# Nanobody design against ATP synthase subunit F

A helical glutamate, touched by all three CDR loops of the starting nanobody, lies at the heart of this site on ATP synthase subunit F from Lactobacillales. All structures here are predictions, and every effect on binding is computed from them rather than measured.

Target: MKQYFISDNVHSLTGMKLVGVDGVLIKDQDSFEEAFQAVLERNDIGVLMISPKLIADHQDLVDEVRFNRSTPLIVEMLGPNEYASEQSSIADTIQRAIGISI

Starting binder: EVQLVESGGGLVQPGGSLTLSCAASGSTSSFHRMAWYRQAPGKKRELVAGIFSSGRANYMDSVKGRFTISRDNAKNSVYLQMNSLRAEDTAVYYCTASRYDISSGEKYDYWGQGTLVTVSS

In silico complex, binder last:
Amino acid sequence: MKQYFISDNVHSLTGMKLVGVDGVLIKDQDSFEEAFQAVLERNDIGVLMISPKLIADHQDLVDEVRFNRSTPLIVEMLGPNEYASEQSSIADTIQRAIGISI
Amino acid sequence: EVQLVESGGGLVQPGGSLTLSCAASGSTSSFHRMAWYRQAPGKKRELVAGIFSSGRANYMDSVKGRFTISRDNAKNSVYLQMNSLRAEDTAVYYCTASRYDISSGEKYDYWGQGTLVTVSS
């Protein structure tokens, strides 16, 4: 089963593509529903990651799939700005990940 | 090659009705979204109405309650029923269709040549 990312943030999308997760950048609200339907037409996507703002803006559409389908599993994925606001710094995040304290 | 052909434009009096049709040819796949845009002389092009392959539709505020978009997925066709037409509805109306390729992440957009709607006394 493949993973896919629908994002409104180019930096988050670039980061996910670097780790091998395909995705699409959404520039307007009509494009989200197009991309969402395109993902739902596939049977090989098991995990669909979506940026929090896109979920909030399209809650009814997302909830319909969550409650009525077993796949894909929809996961909220934080953007870089939301990640930074929840943590003190990027340096702290990297230090925890690699176990180096400065 | 995908081609979109609009029909149904013309001259109509205020308060009248008109139905625009658009058929896509050269595609074996359905489109994730089809839409109507319009452009009046000297103005920017604006979205009038869109409809997804699910049948879910959206409209610009000034046409809500007057215009109805519909589609026939088997024919790759989209329609715009325009009622209670006003002078400000005068424009060239363009049919559009789009499809996402999930594997590449690319969106393919196609545009028709346009059909003129004139609302005049």
């Amino acid at each position: 089963m493949k993973q896919y990312f629908i994002s409104d943030n180019v930096h988050s999308l670039t980061g996910m593509k670097l780790v091998g997760v395909d995705g699409v950048l959404i520039k307007d609200q009509d494009s989200f529903e197009e991309a969402f339907q395109a993902v739902l037409e596939r049977n090989d996507i098991g995990v669909l990651m979506i940026s929090p703002k896109l979920i909030a803006d399209h809650q009814d559409l997302v909830d319909e799939v969550r409650f009525n389908r077993s796949t894909p599993l929809i996961v909220e994925m934080l953007g870089p700005n939301e990640y930074a606001s929840e943590q003190s710094s990027i340096a702290d995040t990297i230090q925890r990940a690699i176990g180096i304290s400065i | 090659e995908v081609q979109l052909v609009e029909s149904g434009g013309g001259l109509v009096q205020p308060g009248g009705s008109l139905t625009l049709s658009c058929a896509a040819s050269g595609s074996t796949s359905s489109f994730h979204r089809m839409a109507w845009y319009r452009q009046a002389p000297g103005k920017k092009r604006e979205l009038v109405a869109g409809i997804f392959s699910s049948g879910r539709a959206n409209y610009m505020d000034s046409v809500k309650g007057r215009f109805t978009i519909s589609r026939d997925n088997a024919k790759n066709s989209v329609y715009l029923q325009m009622n209670s037409l006003r002078a400000e509805d005068t424009a060239v109306y363009y049919c559009t269709a789009s499809r996402y390729d999930i594997s590449s992440g690319e969106k393919y957009d196609y545009w028709g040549q346009g059909t003129l709607v004139t609302v005049s006394s």

Numbering runs sequentially along each chain, not by an antibody scheme. The glutamate is target E34, flanked by acidic D30 and E33 and by a largely nonpolar patch of Y4, V24, A35, A38 and V39. Each mutant edits the parent, the best binder so far.

## Mutant 1: S29F, H32S, K107I

Following S29F and H32S in CDR1 and K107I in CDR3, the target is predicted to be bound worse than by the parent. In the parent, H32 rests against target E34 and A38 and hydrogen-bonds to E41. Binder K107 hydrogen-bonds to target S31 and forms a salt bridge with E34, while binder S29 has no lasting contact. The mutant cannot be placed reliably, so the loss of those polar bonds is only a possible cause.

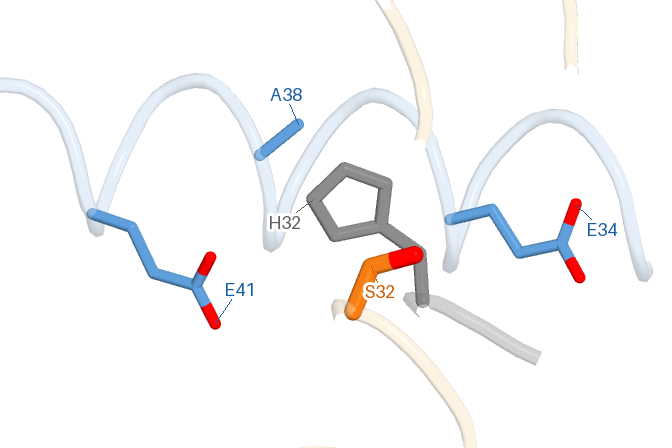
H32S beside target E34, A38 and E41, with the old side chain gray, the new one orange and target residues blue. These views use one predicted model apiece and draw its polar contacts as dashes; only those that persist from model to model count as bonds in the text.

## Mutant 2: H32Y, Y100W, S103N

Modeling suggests that, upon H32Y in CDR1 and Y100W and S103N in CDR3, the binder loses affinity. The parent's Y100 lies against target V24, E34 and A35, whereas its S103 only grazes target D22 and R42. Larger rings at binder positions 32 and 100 may crowd the helix, but no dependable complex emerges to show it.

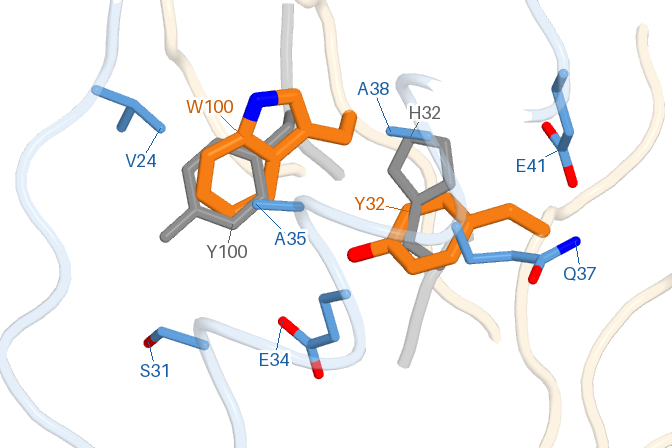
Y100W and H32Y near target V24, E34, A35, A38 and E41.

## Mutant 3: K107D, D109R

If K107D and D109R were made in CDR3, binding would probably be compromised. Binder D109 has no stable partner on the target, but K107 pairs with target E34, and an aspartate in its place could repel that glutamate. The mutant's binding mode is uncertain, and the starting design remains the parent.

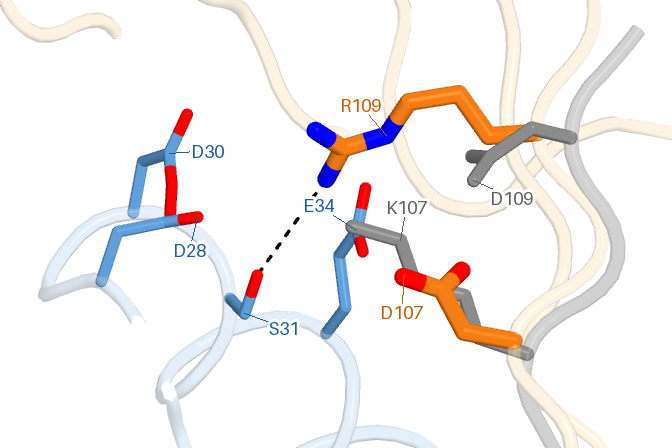
K107D and D109R near target D28, D30, S31 and E34.

## Mutant 4: F52L, Y100F, D109R

The predicted effect of F52L in CDR2 with Y100F and D109R in CDR3 is favorable. Binder L52 keeps the contact with target E33 but gives up E34. Binder F100, lacking the hydroxyl, retains target V24, E34 and A35 and adds A38, while binder R109 forms a new salt bridge with E34.

Elsewhere, binder H32 and S53 reach target Q37, and binder R56 moves its salt bridge from target E33 to E64. A less polar ring plausibly suits the nonpolar patch, and a positive charge the acidic helix, though no edit is isolated. All three are carried forward.

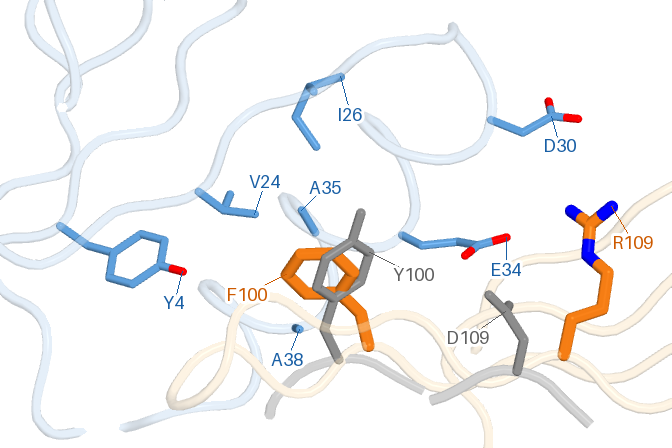
Y100F and D109R with target V24, D30, E34, A35 and A38.

## Mutant 5: S98T

The S98T mutant, edited in CDR3, probably binds about as well as the parent. Threonine preserves serine's hydrogen bond to target E34 and adds packing against it, and binder R33 gains a salt bridge to the same residue. These extra contacts bring no clear predicted benefit, so S98 stays.

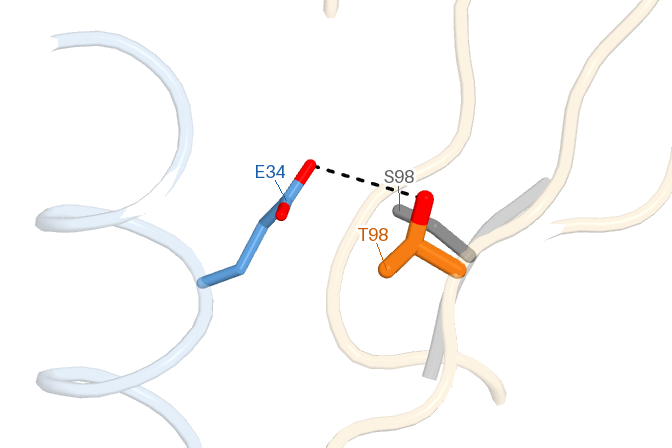
S98T next to target E34.

## Mutant 6: I102T, G105Y

Following I102T and G105Y in CDR3, the target is expected to be bound far worse than by the parent. Binder I102 nestles among target Y4, A38, V39 and R42, with a backbone hydrogen bond to Y4, while binder G105 just brushes target V24. Threonine would bring a hydroxyl into a mostly nonpolar pocket, and tyrosine may not fit where glycine does. Either could explain why the mutant finds no convincing position.

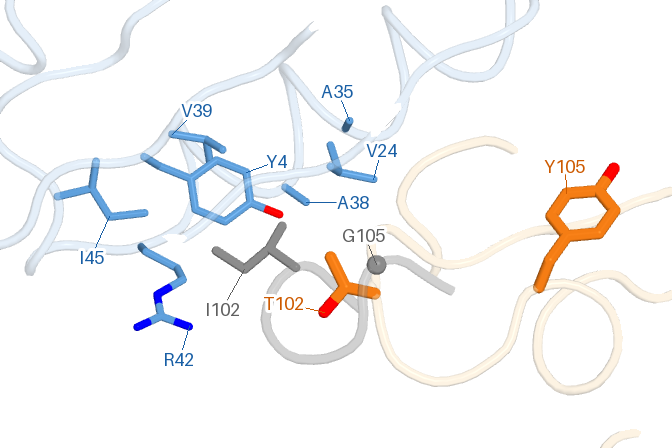
I102T and G105Y laid onto the parent's pose, near target Y4, V24, A38, V39 and R42.

## Mutant 7: H32V, I102L

Modeling suggests that, upon H32V in CDR1 and I102L in CDR3, the binder gains affinity. Binder V32 keeps histidine's contacts with target Q37 and A38 and adds E34. Binder L102 has the same partners as isoleucine, including the backbone bond to target Y4.

Binder S98 loses its hydrogen bond to target E34, and binder F100 its contact with target A38. A better fit of one or both aliphatic side chains may outweigh those losses. Both edits pass into the new parent.

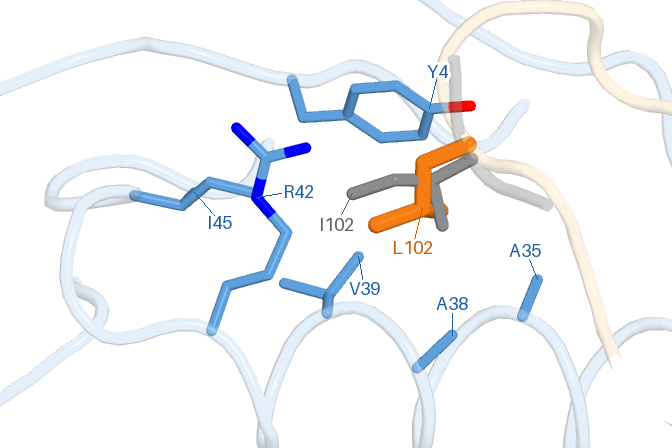
I102L among target Y4, A35, A38, V39, R42 and I45.

## Mutant 8: N58S

If N58S were made in CDR2, binding would probably be about unchanged. Neither asparagine nor serine engages the target consistently here, which fits a neutral result. The edit is not kept.

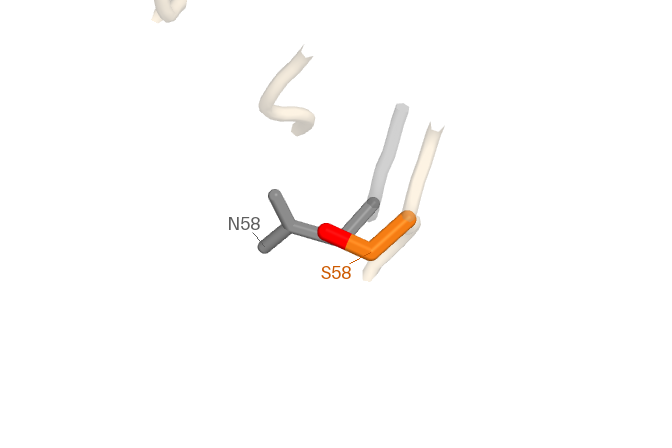
N58S, with no target residue close enough to draw.

## Mutant 9: G105L

The computed effect of G105L in CDR3 is strongly detrimental. The glycine makes only glancing contact with target V24, yet with leucine there the binder has no well-defined placement. The loop may need a backbone shape that glycine allows, or may lack room for a large side chain. Either reading also fits G105Y in mutant 6.

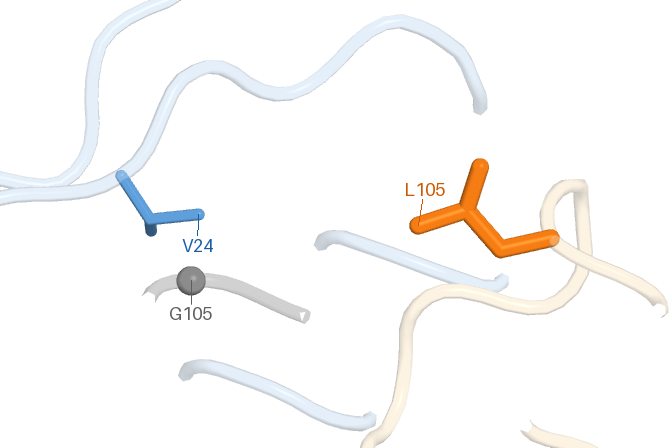
G105L laid onto the parent's pose, beside target V24.

## Mutant 10: V32S, K107L

The mutant with V32S in CDR1 and K107L in CDR3 probably binds about as well as the parent. Binder S32 keeps target Q37 but loses E34 and A38. Binder L107 replaces lysine's polar bonds to target S31 and E34 with packing against the same residues.

New contacts may compensate: binder R33 pairs with target E33, binder R56 leans on target E64, and binder S98 regains its bond to target E34. A charge at binder position 107 thus seems dispensable in this setting. The parent is unchanged.

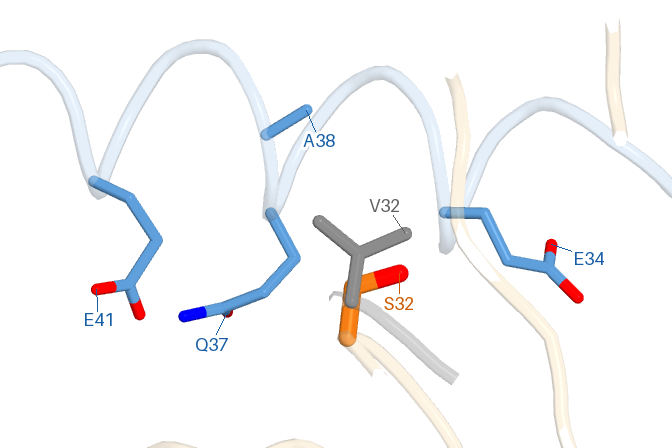
V32S with target E34, Q37, A38 and E41.

## Mutant 11: R56Y

Following R56Y in CDR2, the target is predicted to be bound better than by the parent. The arginine by now rests only on target L61, whereas tyrosine covers both L61 and E64, suggesting that a broad ring suits this second helix better than a flexible charge.

Binder R33 also gains a salt bridge to target E33, binder L52 reaches target Q37, and the binder's framework Y37 hydrogen-bonds to target D30. Binder K107 loses its salt bridge to target E34. R56Y is carried forward.

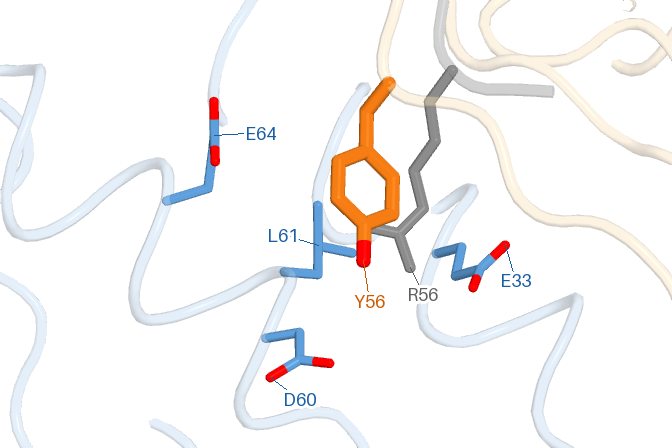
R56Y with target E33, D60, L61 and E64.

## Mutant 12: L52F, Y56R

Modeling suggests that, upon L52F and Y56R, which restore the starting CDR2, the binder loses much of its affinity. Binder F52 exchanges target L61 for E34, and binder R56 leaves target L61 and E64 to pair with E33. Binder R33 loses its salt bridges to target D30 and E33, and binder Y37 its bond to D30.

New bonds from binder S30 and K107 to target E41 and E34, respectively, do not appear to compensate. Letting go of the second helix is a likely cost.

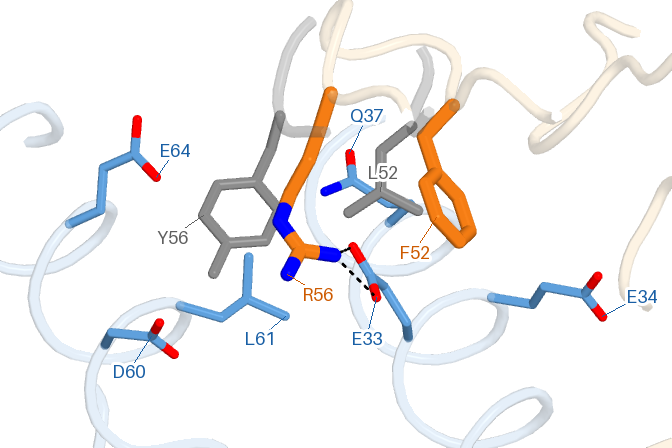
L52F and Y56R with target E33, E34, Q37, L61 and E64.

## Mutant 13: R33H, Y56T

If R33H in CDR1 and Y56T in CDR2 were made, binding would probably be weakened. Binder H33, shorter and mostly uncharged, still touches target E34 but loses the salt bridges to D30 and E33. Binder T56 no longer holds target L61 or E64, and binder L52 comes away from target Q37 and L61. Lost charge pairing and lost packing may both contribute.

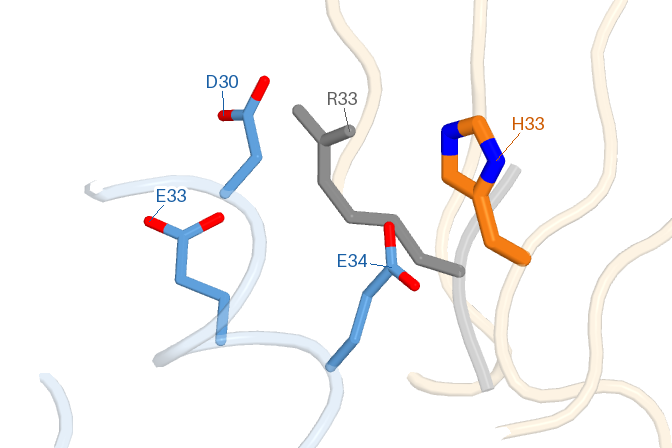
R33H near target D30, E33 and E34.

## Mutant 14: R33K, N58S

The predicted effect of R33K in CDR1 with N58S in CDR2 is favorable. Binder K33 keeps the salt bridge to target E33 and the packing against E34, but releases D30. Binder N58, which in this parent hydrogen-bonds to target E33, becomes a serine with no lasting contact. Binder K107 and R109 also lose their respective bonds to target S31 and E34.

The contacts do not explain the gain. The neutral result of mutant 8 hints at R33K, but comes from a different parent. Both edits are kept.

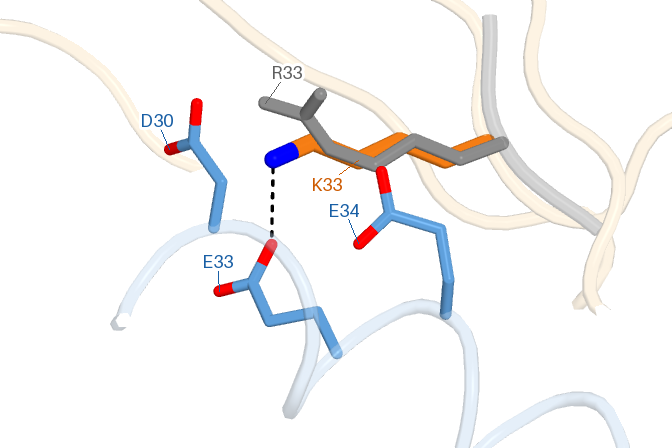
R33K near target D30, E33 and E34.

## Mutant 15: V32S, Y56N

The mutant with V32S in CDR1 and Y56N in CDR2 probably binds far worse than the parent. Binder S32 hydrogen-bonds to target E34 but leaves Q37 and A38, and binder N56 loses target L61 and E64. Binder L52 also parts from target Q37 and L61, and the salt bridge from binder K33 to target E33 breaks. Since V32S is tolerated in mutant 10, albeit with another edit, the missing tyrosine ring is the likelier cause.

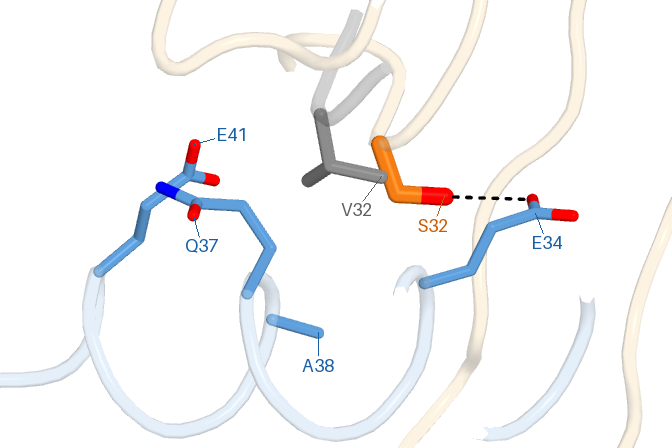
V32S beside target E34, Q37, A38 and E41.

## Mutant 16: F100Y, L102F, R109S

Following F100Y, L102F and R109S in CDR3, the target is expected to be bound far worse than by the parent. Binder Y100 keeps target A35 but trades V24 and E34 for A38. Binder F102 meets the same residues as leucine, and neither side chain at binder position 109 has a stable contact. The hydroxyl and the bulkier F102 may seat the loop less well, though the contacts only partly account for so large a drop.

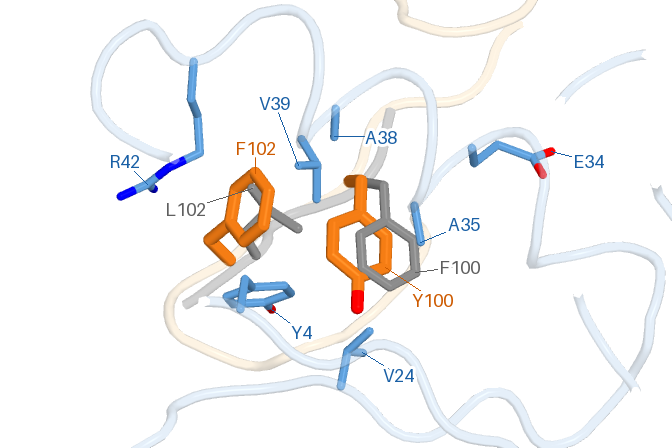
L102F and F100Y with target Y4, V24, E34, A35, A38, V39 and R42.

## Mutant 17: F100N, R109N

Modeling suggests that, upon F100N and R109N in CDR3, the binder's affinity falls sharply. A small polar amide is unlikely to replace the ring's packing against target V24, E34 and A35. Binder R109 has no persistent contact, but its charge may still help near an acidic surface. No trustworthy complex is obtained, so both explanations are tentative.

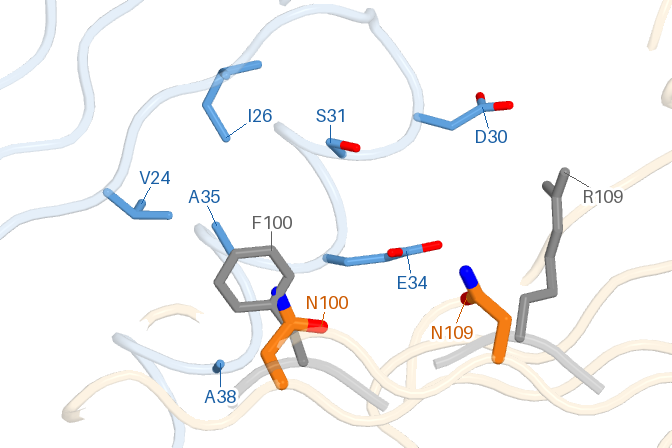
F100N and R109N near target V24, D30, S31, E34 and A35.

## The overall best design

Mutant 14 is the best design, predicted to bind far better than the start, with moderate confidence in its interface. It carries H32V, R33K, F52L, R56Y, N58S, Y100F, I102L and D109R.

Final binder: EVQLVESGGGLVQPGGSLTLSCAASGSTSSFVKMAWYRQAPGKKRELVAGILSSGYASYMDSVKGRFTISRDNAKNSVYLQMNSLRAEDTAVYYCTASRFDLSSGEKYRYWGQGTLVTVSS

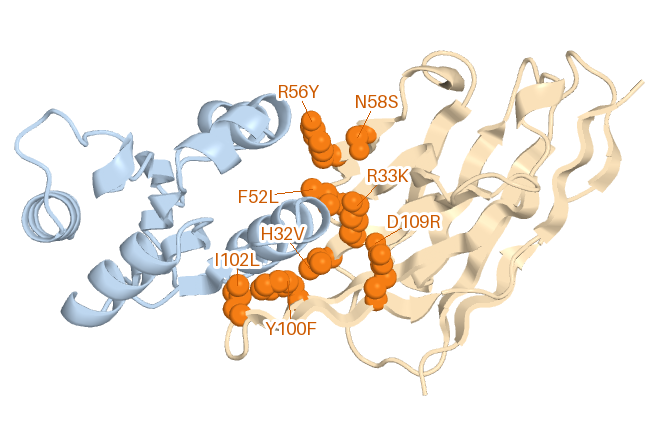
The final complex, with the target pale blue, the binder pale orange and side chains that differ from the start as orange spheres.

## What this target wants from a binder

Although the site is acidic, the predictions favor mostly nonpolar packing, even against target E34. In CDR3 they favor phenylalanine at 100, over target V24, E34 and A35, and an aliphatic residue such as leucine at 102, among target Y4, A38, V39 and R42.

In CDR2 they favor leucine at 52 and tyrosine at 56, together spanning target Q37, L61 and E64, while binder S53 hydrogen-bonds to target Q37 and E41. In CDR1 they favor a compact valine at 32 and a positive side chain at 33, with lysine pairing to target E33 in the best design.

The predictions argue against a large side chain in place of binder G105, short polar residues at 56, and arginine there. With less certainty, since these edits come in combinations, they also disfavor small polar or bulkier residues at binder positions 100 and 102, and an acid at 107.